Interviewer: The starting design is an antibody Fv against an Acinetobacter type I restriction modification DNA specificity domain-containing protein.

The target is: MTKHWIGYHNVNKTKMSYRALPESVLYTNANGNPHAGDIVWVIEGVGNKSPKLYRLVDCFIVETMDTVIPLQFKGMKKRIIAKRSLMLPNLPINIEDLADKKLLEPLKQYLNTSPGMTGTTDKLPALEILLKMSSSTLD

The Fv is: VH: EVTLKESGPALVKPTQTLTLTCTFSGFSLSEVGIGVGWIRQPPGKALEWLANINNNDRKDYNPSLKNRLTISKDTSKNQVVLTMTNMDPVDTATYYCARITRRGFDVWGQGTMVTVSS VL: DIQMTQSPSSLSASVGDRVTITCLASEDVYDLLAWYQQKPGKAPKLLIYAAFYLQSGVPSRFSGSGSGTDYTLTISSLQPEDFATYYCQQGMYYPVTFGGGTKVEIK

The two are predicted to dock like this:
């Protein structure tokens, strides 16, 4: 019933980190259309060439979606508004910190080839571990 | 009201280990996404970040000092402890603890001056 | 490490003046920039977070602007209580780094 989505925030294109936004919201050009109650996993990428620095920066429950786009995000088609975050204010987590590299590989391949907004079931195990890691020791 | 207070020795001899305790109130390290960090400031100089610890024991250290620093917490006592080994006169500074949220270091302790003299 | 360069290192201004303080990062920090005020003998106080947003209780005469590597703190009408040293800080990359500070003196 609840669908999970990966949403991508390109730091270089937007000129700002997702975490500089005052609230959980994703601006995207991608075709996916999350419904209220769906879950969006927000990954942020920094860099112009592979490999980018990818971080899990939010996980939020969708409230609504509209086409109200601030000038700073000119060129985006839609705005996805969170009901609440399941991750904030926890610190971002670098996806490369995931110890199980086999579990990480499908997520990396997706992000490196054509990140957008997509429904996900097969990448969810890695994302759930990353969310748990945002609340664990990194030494 | 959120408050933090640093405690520890005012004077440390070179090579000794410094132990500083941050005691805080008005928040708990059981809260998701809350952390405590340590920042120092030598007399008349700029601020230098030392270490962070969050609610789930995630620890981050300044790489220039990583081998000398250990940070830990006691959530039931509302305390964070910083240990710094092999103290040197250049480490003379005011040491602050501060709460970390997504806004940054949003509340600071008063600071404690630590003098390292030979 | 990201180097944060503040200018000027010090300035003097009269009450009522508009004061600007600049902070230059050695690489883009993507608006993850904070401004702190530190009065003599006191701890720093957060003024501005995420480059633009005022912390609770901070007077509206303070504002932040900029993008990329170049950021500015503005005090629109300097008050006697604004005598302090101001620091910028980036939070995009570890280690977290601070600028060298700008001392503002009221004349």
């Amino acid at each position: 019933m609840t669908k999970h989505w990966i949403g991508y925030h390109n730091v270089n294109k937007t000129k700002m980190s997702y975490r500089a936004l005052p609230e959980s919201v994703l601006y995207t050009n991608a075709n996916g259309n999350p419904h209220a109650g769906d879950i969006v996993w927000v990954i942020e990428g920094v860099g112009n060439k592979s490999p980018k620095l990818y971080r899990l920066v939010d996980c939020f429950i969708v409230e609504t979606m509209d086409t109200v786009i601030p000038l700073q995000f000119k060129g985006m088609k839609k705005r996805i508004i969170a009901k609440r975050s399941l991750m904030l204010p926890n610190l971002p987590i670098n996806i490369e910190d995931l110890a199980d590299k086999k579990l990480l590989e499908p997520l990396k391949q997706y992000l490196n080839t054509s990140p957008g907004m997509t429904g996900t079931t097969d990448k969810l195990p890695a994302l759930e571990i990353l969310l748990k890691m945002s609340s664990s020791t990194l030494d | 009201e959120v408050t933090l207070k640093e405690s520890g020795p005012a004077l440390v001899k070179p090579t000794q280990t410094l132990t500083l305790t941050c005691t805080f109130s008005g928040f708990s390290l059981s809260e998701v996404g809350i952390g405590v960090g340590w920042i120092r400031q030598p007399p008349g100089k700029a601020l230098e970040w030392l270490a962070n610890i969050n609610n789930n024991d995630r620890k981050d250290y300044n790489p220039s000092l990583k081998n000398r620093l250990t940070i830990s917490k006691d959530t039931s006592k509302n305390q964070v402890v910083l240990t710094m080994t092999n103290m040197d006169p250049v480490d003379t500074a005011t040491y602050y603890c501060a709460r970390i949220t997504r806004r940054g270091f949003d509340v600071w302790g008063q600071g404690t001056m630590v003098t390292v003299s030979s | 490490d990201i180097q944060m360069t503040q200018s000027p290192s010090s300035l003097s201004a009269s009450v009522g003046d508009r004061v600007t303080i600049t902070c230059l990062a050695s690489e883009d920090v993507y608006d993850l920039l904070a401004w702190y005020q530190q009065k003599p003998g006191k701890a720093p106080k957060l003024l501005i977070y995420a480059a633009f947003y005022l912390q609770s209780g901070v007077p509206s005469r303070f504002s932040g602007s900029g993008s990329g590597t170049d950021y500015t703190l503005t005090i629109s009408s300097l008050q006697p209580e604004d005598f302090a040293t101001y620091y910028c800080q980036q939070g995009m990359y570890y280690p977290v780094t601070f600028g060298g500070g700008t001392k503002v003196e009221i004349k």

How does it sit?

Designer: All structures and outcomes here are computed, with no measurements behind them. Antibody residues carry H: or L: and are numbered sequentially along each chain; unprefixed residues are the target's.

The light chain makes most of the contact. L:Tyr30 lies against Val11, Lys15, Met16 and Val46 and pairs backbones with Ser17. L:Leu32 covers Ser17, Arg19 and Ala20, and L:Tyr53 meets Pro22. H:Val32 and H:Gly33 engage Asn90.

Interviewer: Is the H:Y61N mutant worth pursuing for binding?

Designer: No, it is predicted to bind worse. H:Tyr61, in CDR-H2, has no consistent target contact, yet the asparagine mutant cannot be placed reliably. The contacts don't explain the loss.

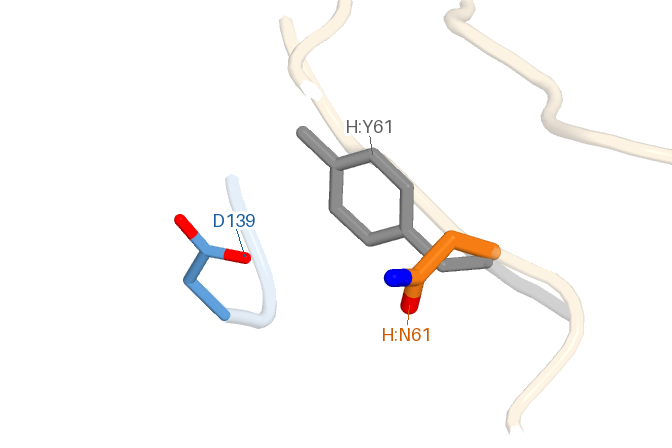
H:Y61N overlaid on the earlier pose near Asp139, with the old side chain gray, the new one orange and the target blue. These views use one predicted model apiece and draw its polar contacts as dashes; the discussion ignores those that don't recur across predictions.

Interviewer: How would H:N56S change the interaction?

Designer: It is expected to weaken it. H:Asn56 in CDR-H2 only grazes Ser135, and serine leaves the pose uncertain. The asparagine may help shape its loop.

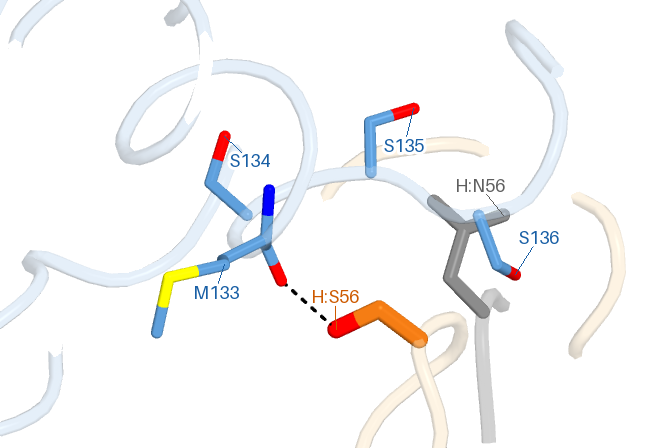
H:N56S beside Met133, Ser134, Ser135 and Ser136.

Interviewer: What verdict would you give H:T101D?

Designer: Favourable; predicted binding goes up, and this becomes the running best. Neither threonine nor aspartate at this CDR-H3 position touches the target consistently, so direct contacts offer no explanation.

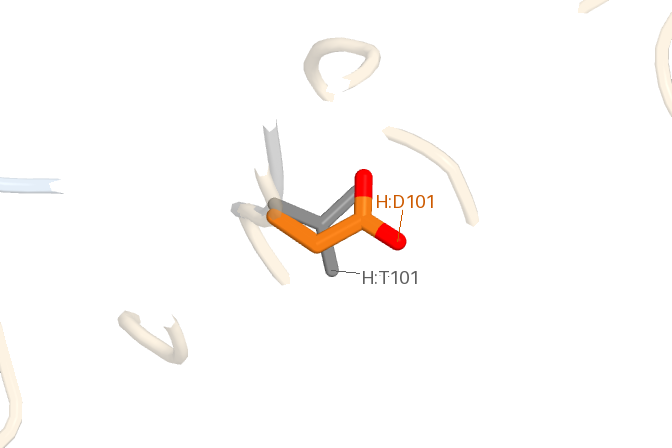
H:T101D with the old binder overlaid on the new pose and no target residue close enough to draw.

Interviewer: Is adding H:R58S worthwhile?

Designer: No, modelled binding is far worse. H:Arg58 in CDR-H2 hydrogen-bonds to the Ser134 backbone and rests against Ser134 and Ser135. Serine probably lacks the reach to do this, and no dependable pose emerges.

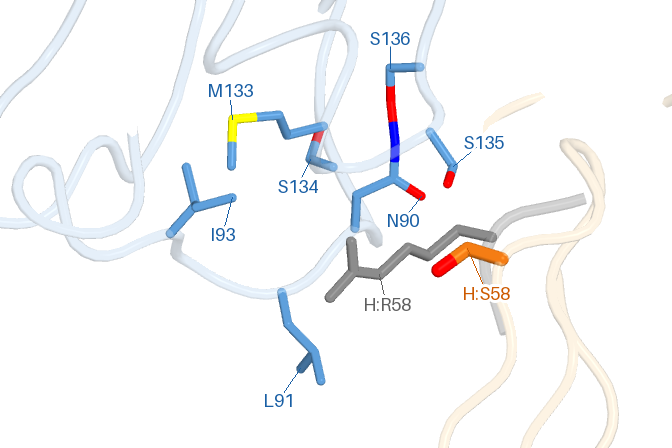
H:R58S with Leu91, Ile93, Ser134 and Ser135.

Interviewer: What would L:Y93L do to the interaction?

Designer: It would weaken it greatly, by prediction. L:Tyr93 in CDR-L3 brushes Val46 and Leu53, while the leucine mutant has no settled placement. Hydrophobicity alone seems insufficient here; an aromatic ring may matter.

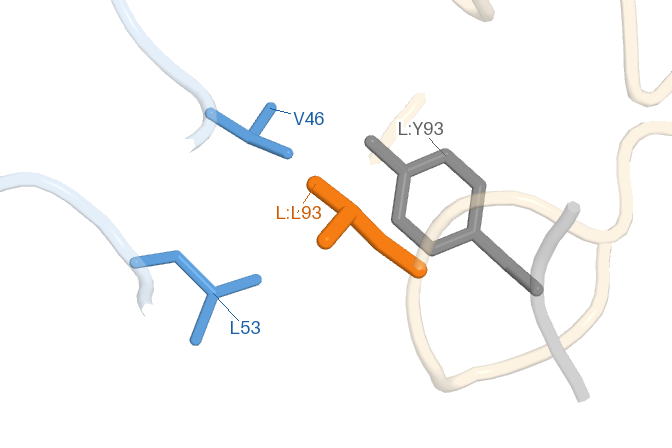
L:Y93L beside Val46 and Leu53.

Interviewer: Your verdict on L:L32M/L:Y93A?

Designer: Unfavourable; computed binding falls sharply, with no trustworthy pose. Flexible methionine replaces the CDR-L1 leucine lying on Ser17, Arg19 and Ala20, and alanine removes the ring near Val46 and Leu53. Either edit could be responsible.

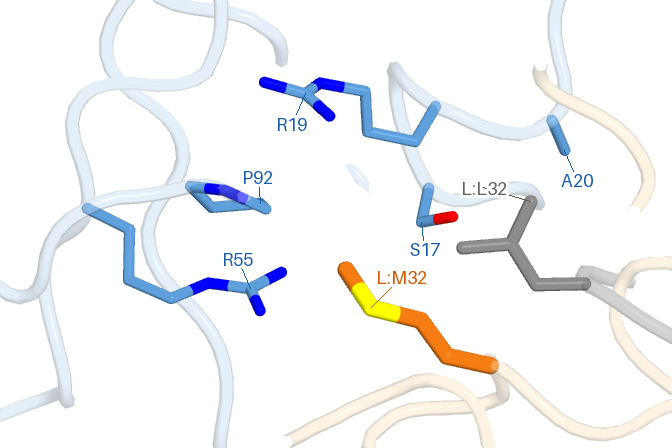
L:L32M with Ser17, Arg19, Ala20, Arg55 and Pro92.

Interviewer: Is H:D60T worth pursuing?

Designer: No, it is predicted to bind far worse. H:Asp60 in CDR-H2 sits against Leu91, and with threonine the placement becomes unclear. Leucine offers no charge partner, so the aspartate may instead support the loop's conformation.

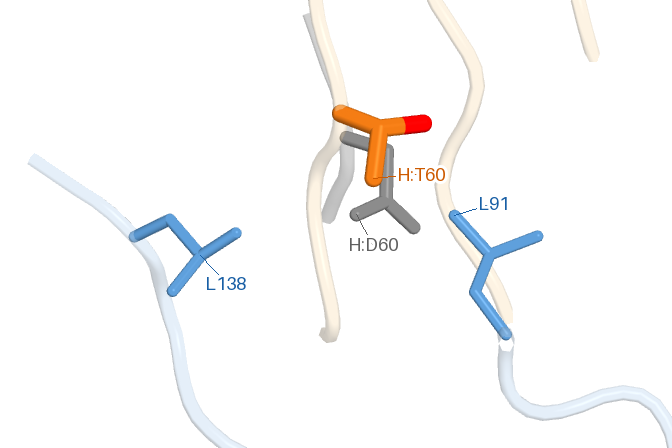
H:D60T near Leu91 and Leu138.

Interviewer: How would H:R58K change the interaction?

Designer: Predicted binding stays about the same. Lysine trades arginine's contacts at Ser134 and Ser135 for contact with Ile93 and a salt bridge to Asp97. Elsewhere, H:Arg102 approaches the like-charged Arg19, and L:Met92 leaves Arg55. Given serine's result, a long, positive side chain seems useful here. The running best still carries only H:T101D.

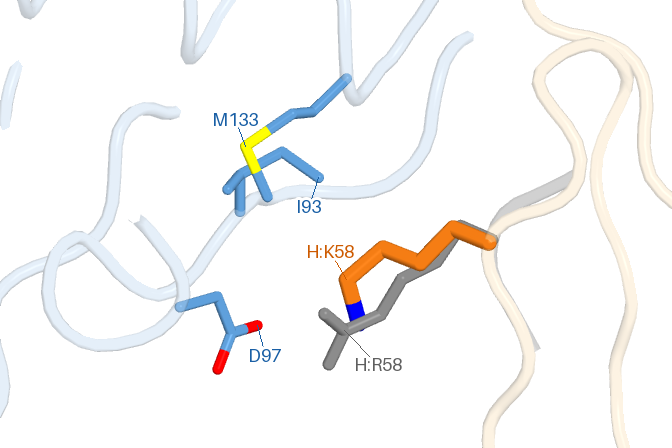
H:R58K near Ile93, Asp97 and Met133, with the old binder overlaid on the new pose.

Interviewer: What verdict does H:N54D/L:L32E get?

Designer: Unfavourable; modelled binding drops steeply, and the pose is unresolved. H:Asn54 in CDR-H2 hydrogen-bonds to Asn90, and aspartate lacks its amide donor. Glutamate puts charge where L:Leu32 covers Ser17, Arg19 and Ala20. Both could hurt, but their effects can't be separated.

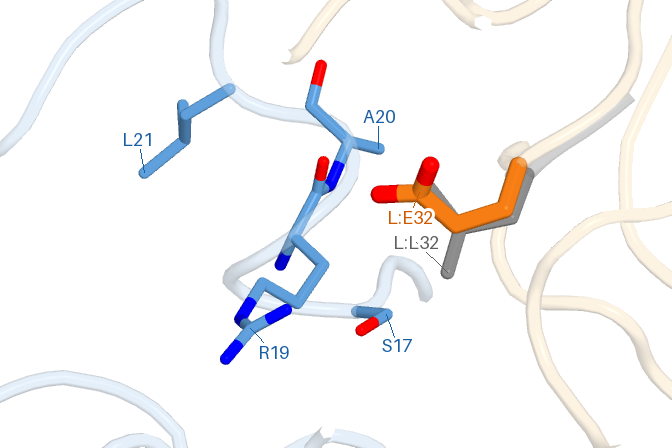
L:L32E overlaid on the earlier pose, with Ser17, Arg19, Ala20 and Leu21.

Interviewer: Is H:G33F worth taking further?

Designer: No, expected binding is far worse. In the running best, H:Gly33 in CDR-H1 forms a backbone-to-backbone hydrogen bond with Leu88. Phenylalanine yields no convincing pose, perhaps because its bulk prevents that close approach.

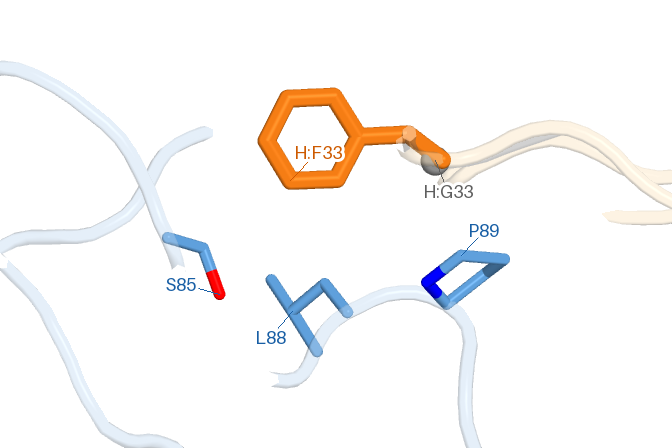
H:G33F beside Ser85, Leu88 and Pro89.

Interviewer: How would H:K59T/L:Y93W change the interaction?

Designer: It is predicted to strengthen it greatly, and both edits join the running best. Where tyrosine skims Val46 and Leu53, L:Trp93 lies against them and Arg55, plausibly because its ring is broader. In CDR-H2, H:Lys59 has no lasting contact, whereas threonine lightly touches Ser134, Ser135 and Ser136.

The antibody also shifts. H:Arg58 reaches Ile93 and framework H:Lys66 forms a salt bridge with Asp139, while H:Asn56 leaves Ser135 and L:Met92 leaves Arg55. Neither edit can take the credit alone.

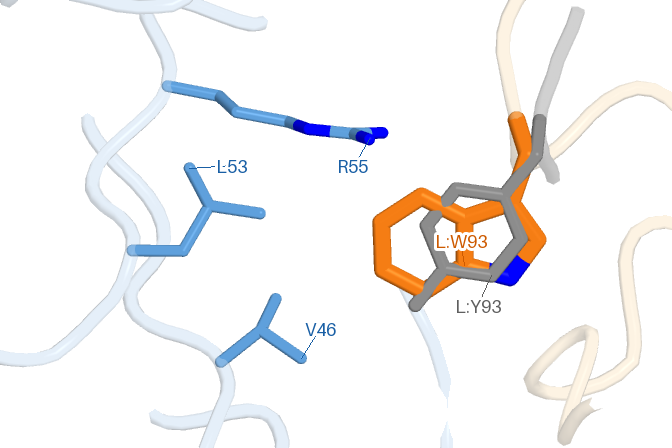
L:Y93W with Val46, Leu53 and Arg55.

Interviewer: How would you judge H:G33W/H:G35K?

Designer: Unfavourable; computed binding goes far down. H:Gly33 grazes Leu88 and Pro89, whereas tryptophan rests on Ser85. H:Lys35, like the glycine it replaces, only brushes Pro89. The pose moves, bringing H:Asp57 to Thr137 and H:Arg58 to Leu138, but losing the Ile93 contact and the Asp139 salt bridge. Added bulk in CDR-H1 may displace the heavy chain.

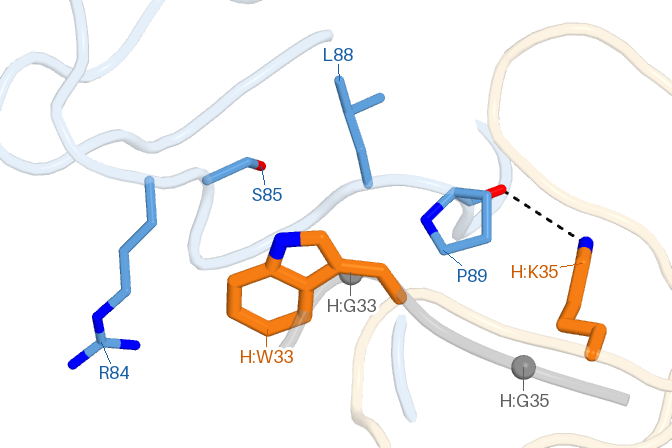
H:G33W/H:G35K near Arg84, Ser85, Leu88 and Pro89.

Interviewer: Is H:Y61T/H:R102Y worth pursuing?

Designer: No, it is predicted to bind far worse, without a reliable pose. H:Arg102 in CDR-H3 forms a salt bridge with Asp58 and hydrogen-bonds to Ser24 and the backbones of Leu21, Pro22 and Glu23. Neutral tyrosine is unlikely to reproduce that network. Replacing H:Tyr61 may contribute too, as it did earlier, despite its lack of steady contact.

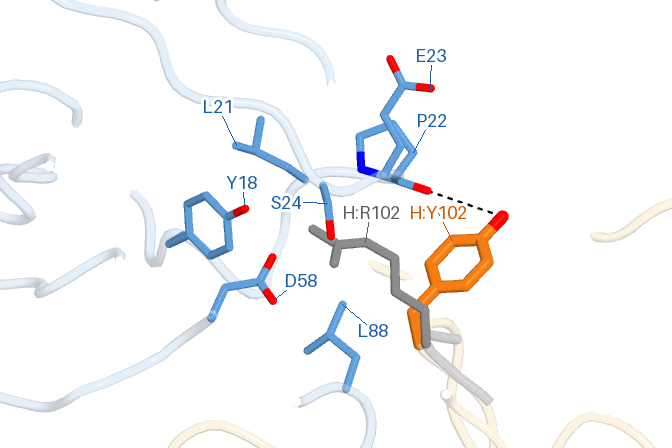
H:R102Y with Leu21, Pro22, Glu23, Ser24 and Asp58.

Interviewer: What would H:R102E/L:Y30G do to the interaction?

Designer: It is expected to weaken it severely, leaving the placement uncertain. Glutamate reverses the charge that pairs with Asp58. Glycine removes the CDR-L1 ring lying on Val11, Met16, Ser17 and Val46, and may loosen the backbone pairing with Ser17. Either could account for the loss.

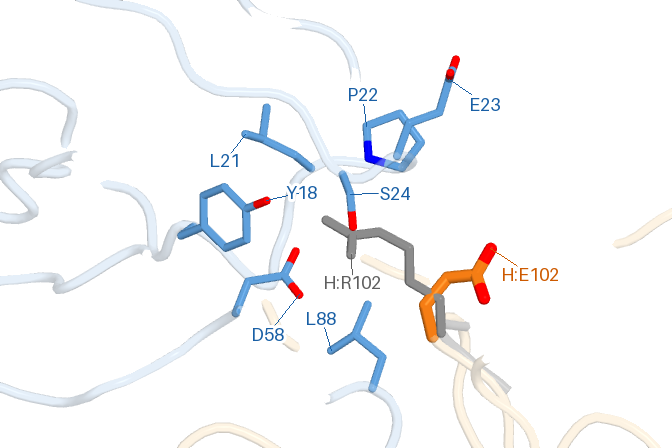
H:R102E overlaid on the earlier pose, with Leu21, Pro22, Glu23, Ser24 and Asp58.

Interviewer: What verdict would you give L:L32V?

Designer: Favourable; predicted binding rises, making this the running best. Valine keeps leucine's contact with Arg19 and Ala20 but gives up Ser17. Elsewhere, H:Asn54 meets Leu91, H:Thr59 pairs backbones with Ser136, and the H:Asp101 backbone hydrogen-bonds to Asn90. The smaller side chain may let the heavy chain settle closer.

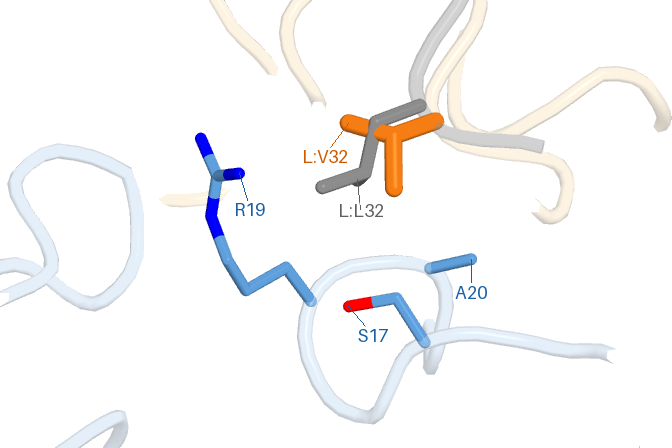
L:L32V beside Ser17, Arg19 and Ala20.

Interviewer: Which design is best overall?

Designer: The one carrying H:K59T/H:T101D/L:L32V/L:Y93W. It is predicted to bind far better than the start, with a confidently modelled interface.

Its sequence is: VH: EVTLKESGPALVKPTQTLTLTCTFSGFSLSEVGIGVGWIRQPPGKALEWLANINNNDRTDYNPSLKNRLTISKDTSKNQVVLTMTNMDPVDTATYYCARIDRRGFDVWGQGTMVTVSS VL: DIQMTQSPSSLSASVGDRVTITCLASEDVYDVLAWYQQKPGKAPKLLIYAAFYLQSGVPSRFSGSGSGTDYTLTISSLQPEDFATYYCQQGMWYPVTFGGGTKVEIK

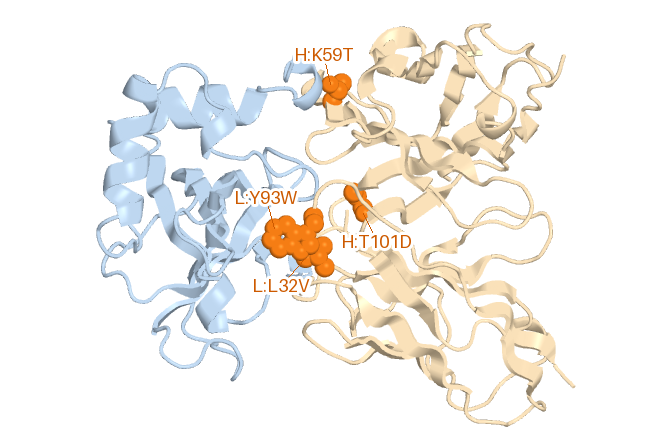
The whole final complex, with the target pale blue, the binder pale orange and side chains that differ from the start as orange spheres.

Interviewer: What does this target want from a binder?

Designer: On the light chain, the predictions favour aromatic rings around Val46: L:Tyr30 toward Val11 and Met16, and L:Trp93 toward Leu53. They prefer compact, hydrophobic L:Val32 over Arg19 and Ala20.

On the heavy chain, they favour H:Arg102 facing Asp58 and nearby backbone groups, and a long, positive residue such as H:Arg58 by Ile93. Small, polar H:Thr59 and H:Asp60 hydrogen-bond along Ser134 to Ser136, and H:Lys66 pairs with Asp139. H:Asp101 is preferred to threonine. The evidence for H:Thr59, H:Arg102, L:Tyr30 and L:Trp93 comes from contacts and paired edits, so their individual shares are uncertain.

The predictions argue against bulk at H:Gly33, shortening H:Arg58 to serine, and losing the ring at L:Trp93. They also discourage casually replacing H:Asn56, H:Asp60 or H:Tyr61, since a residue with little direct contact can still matter.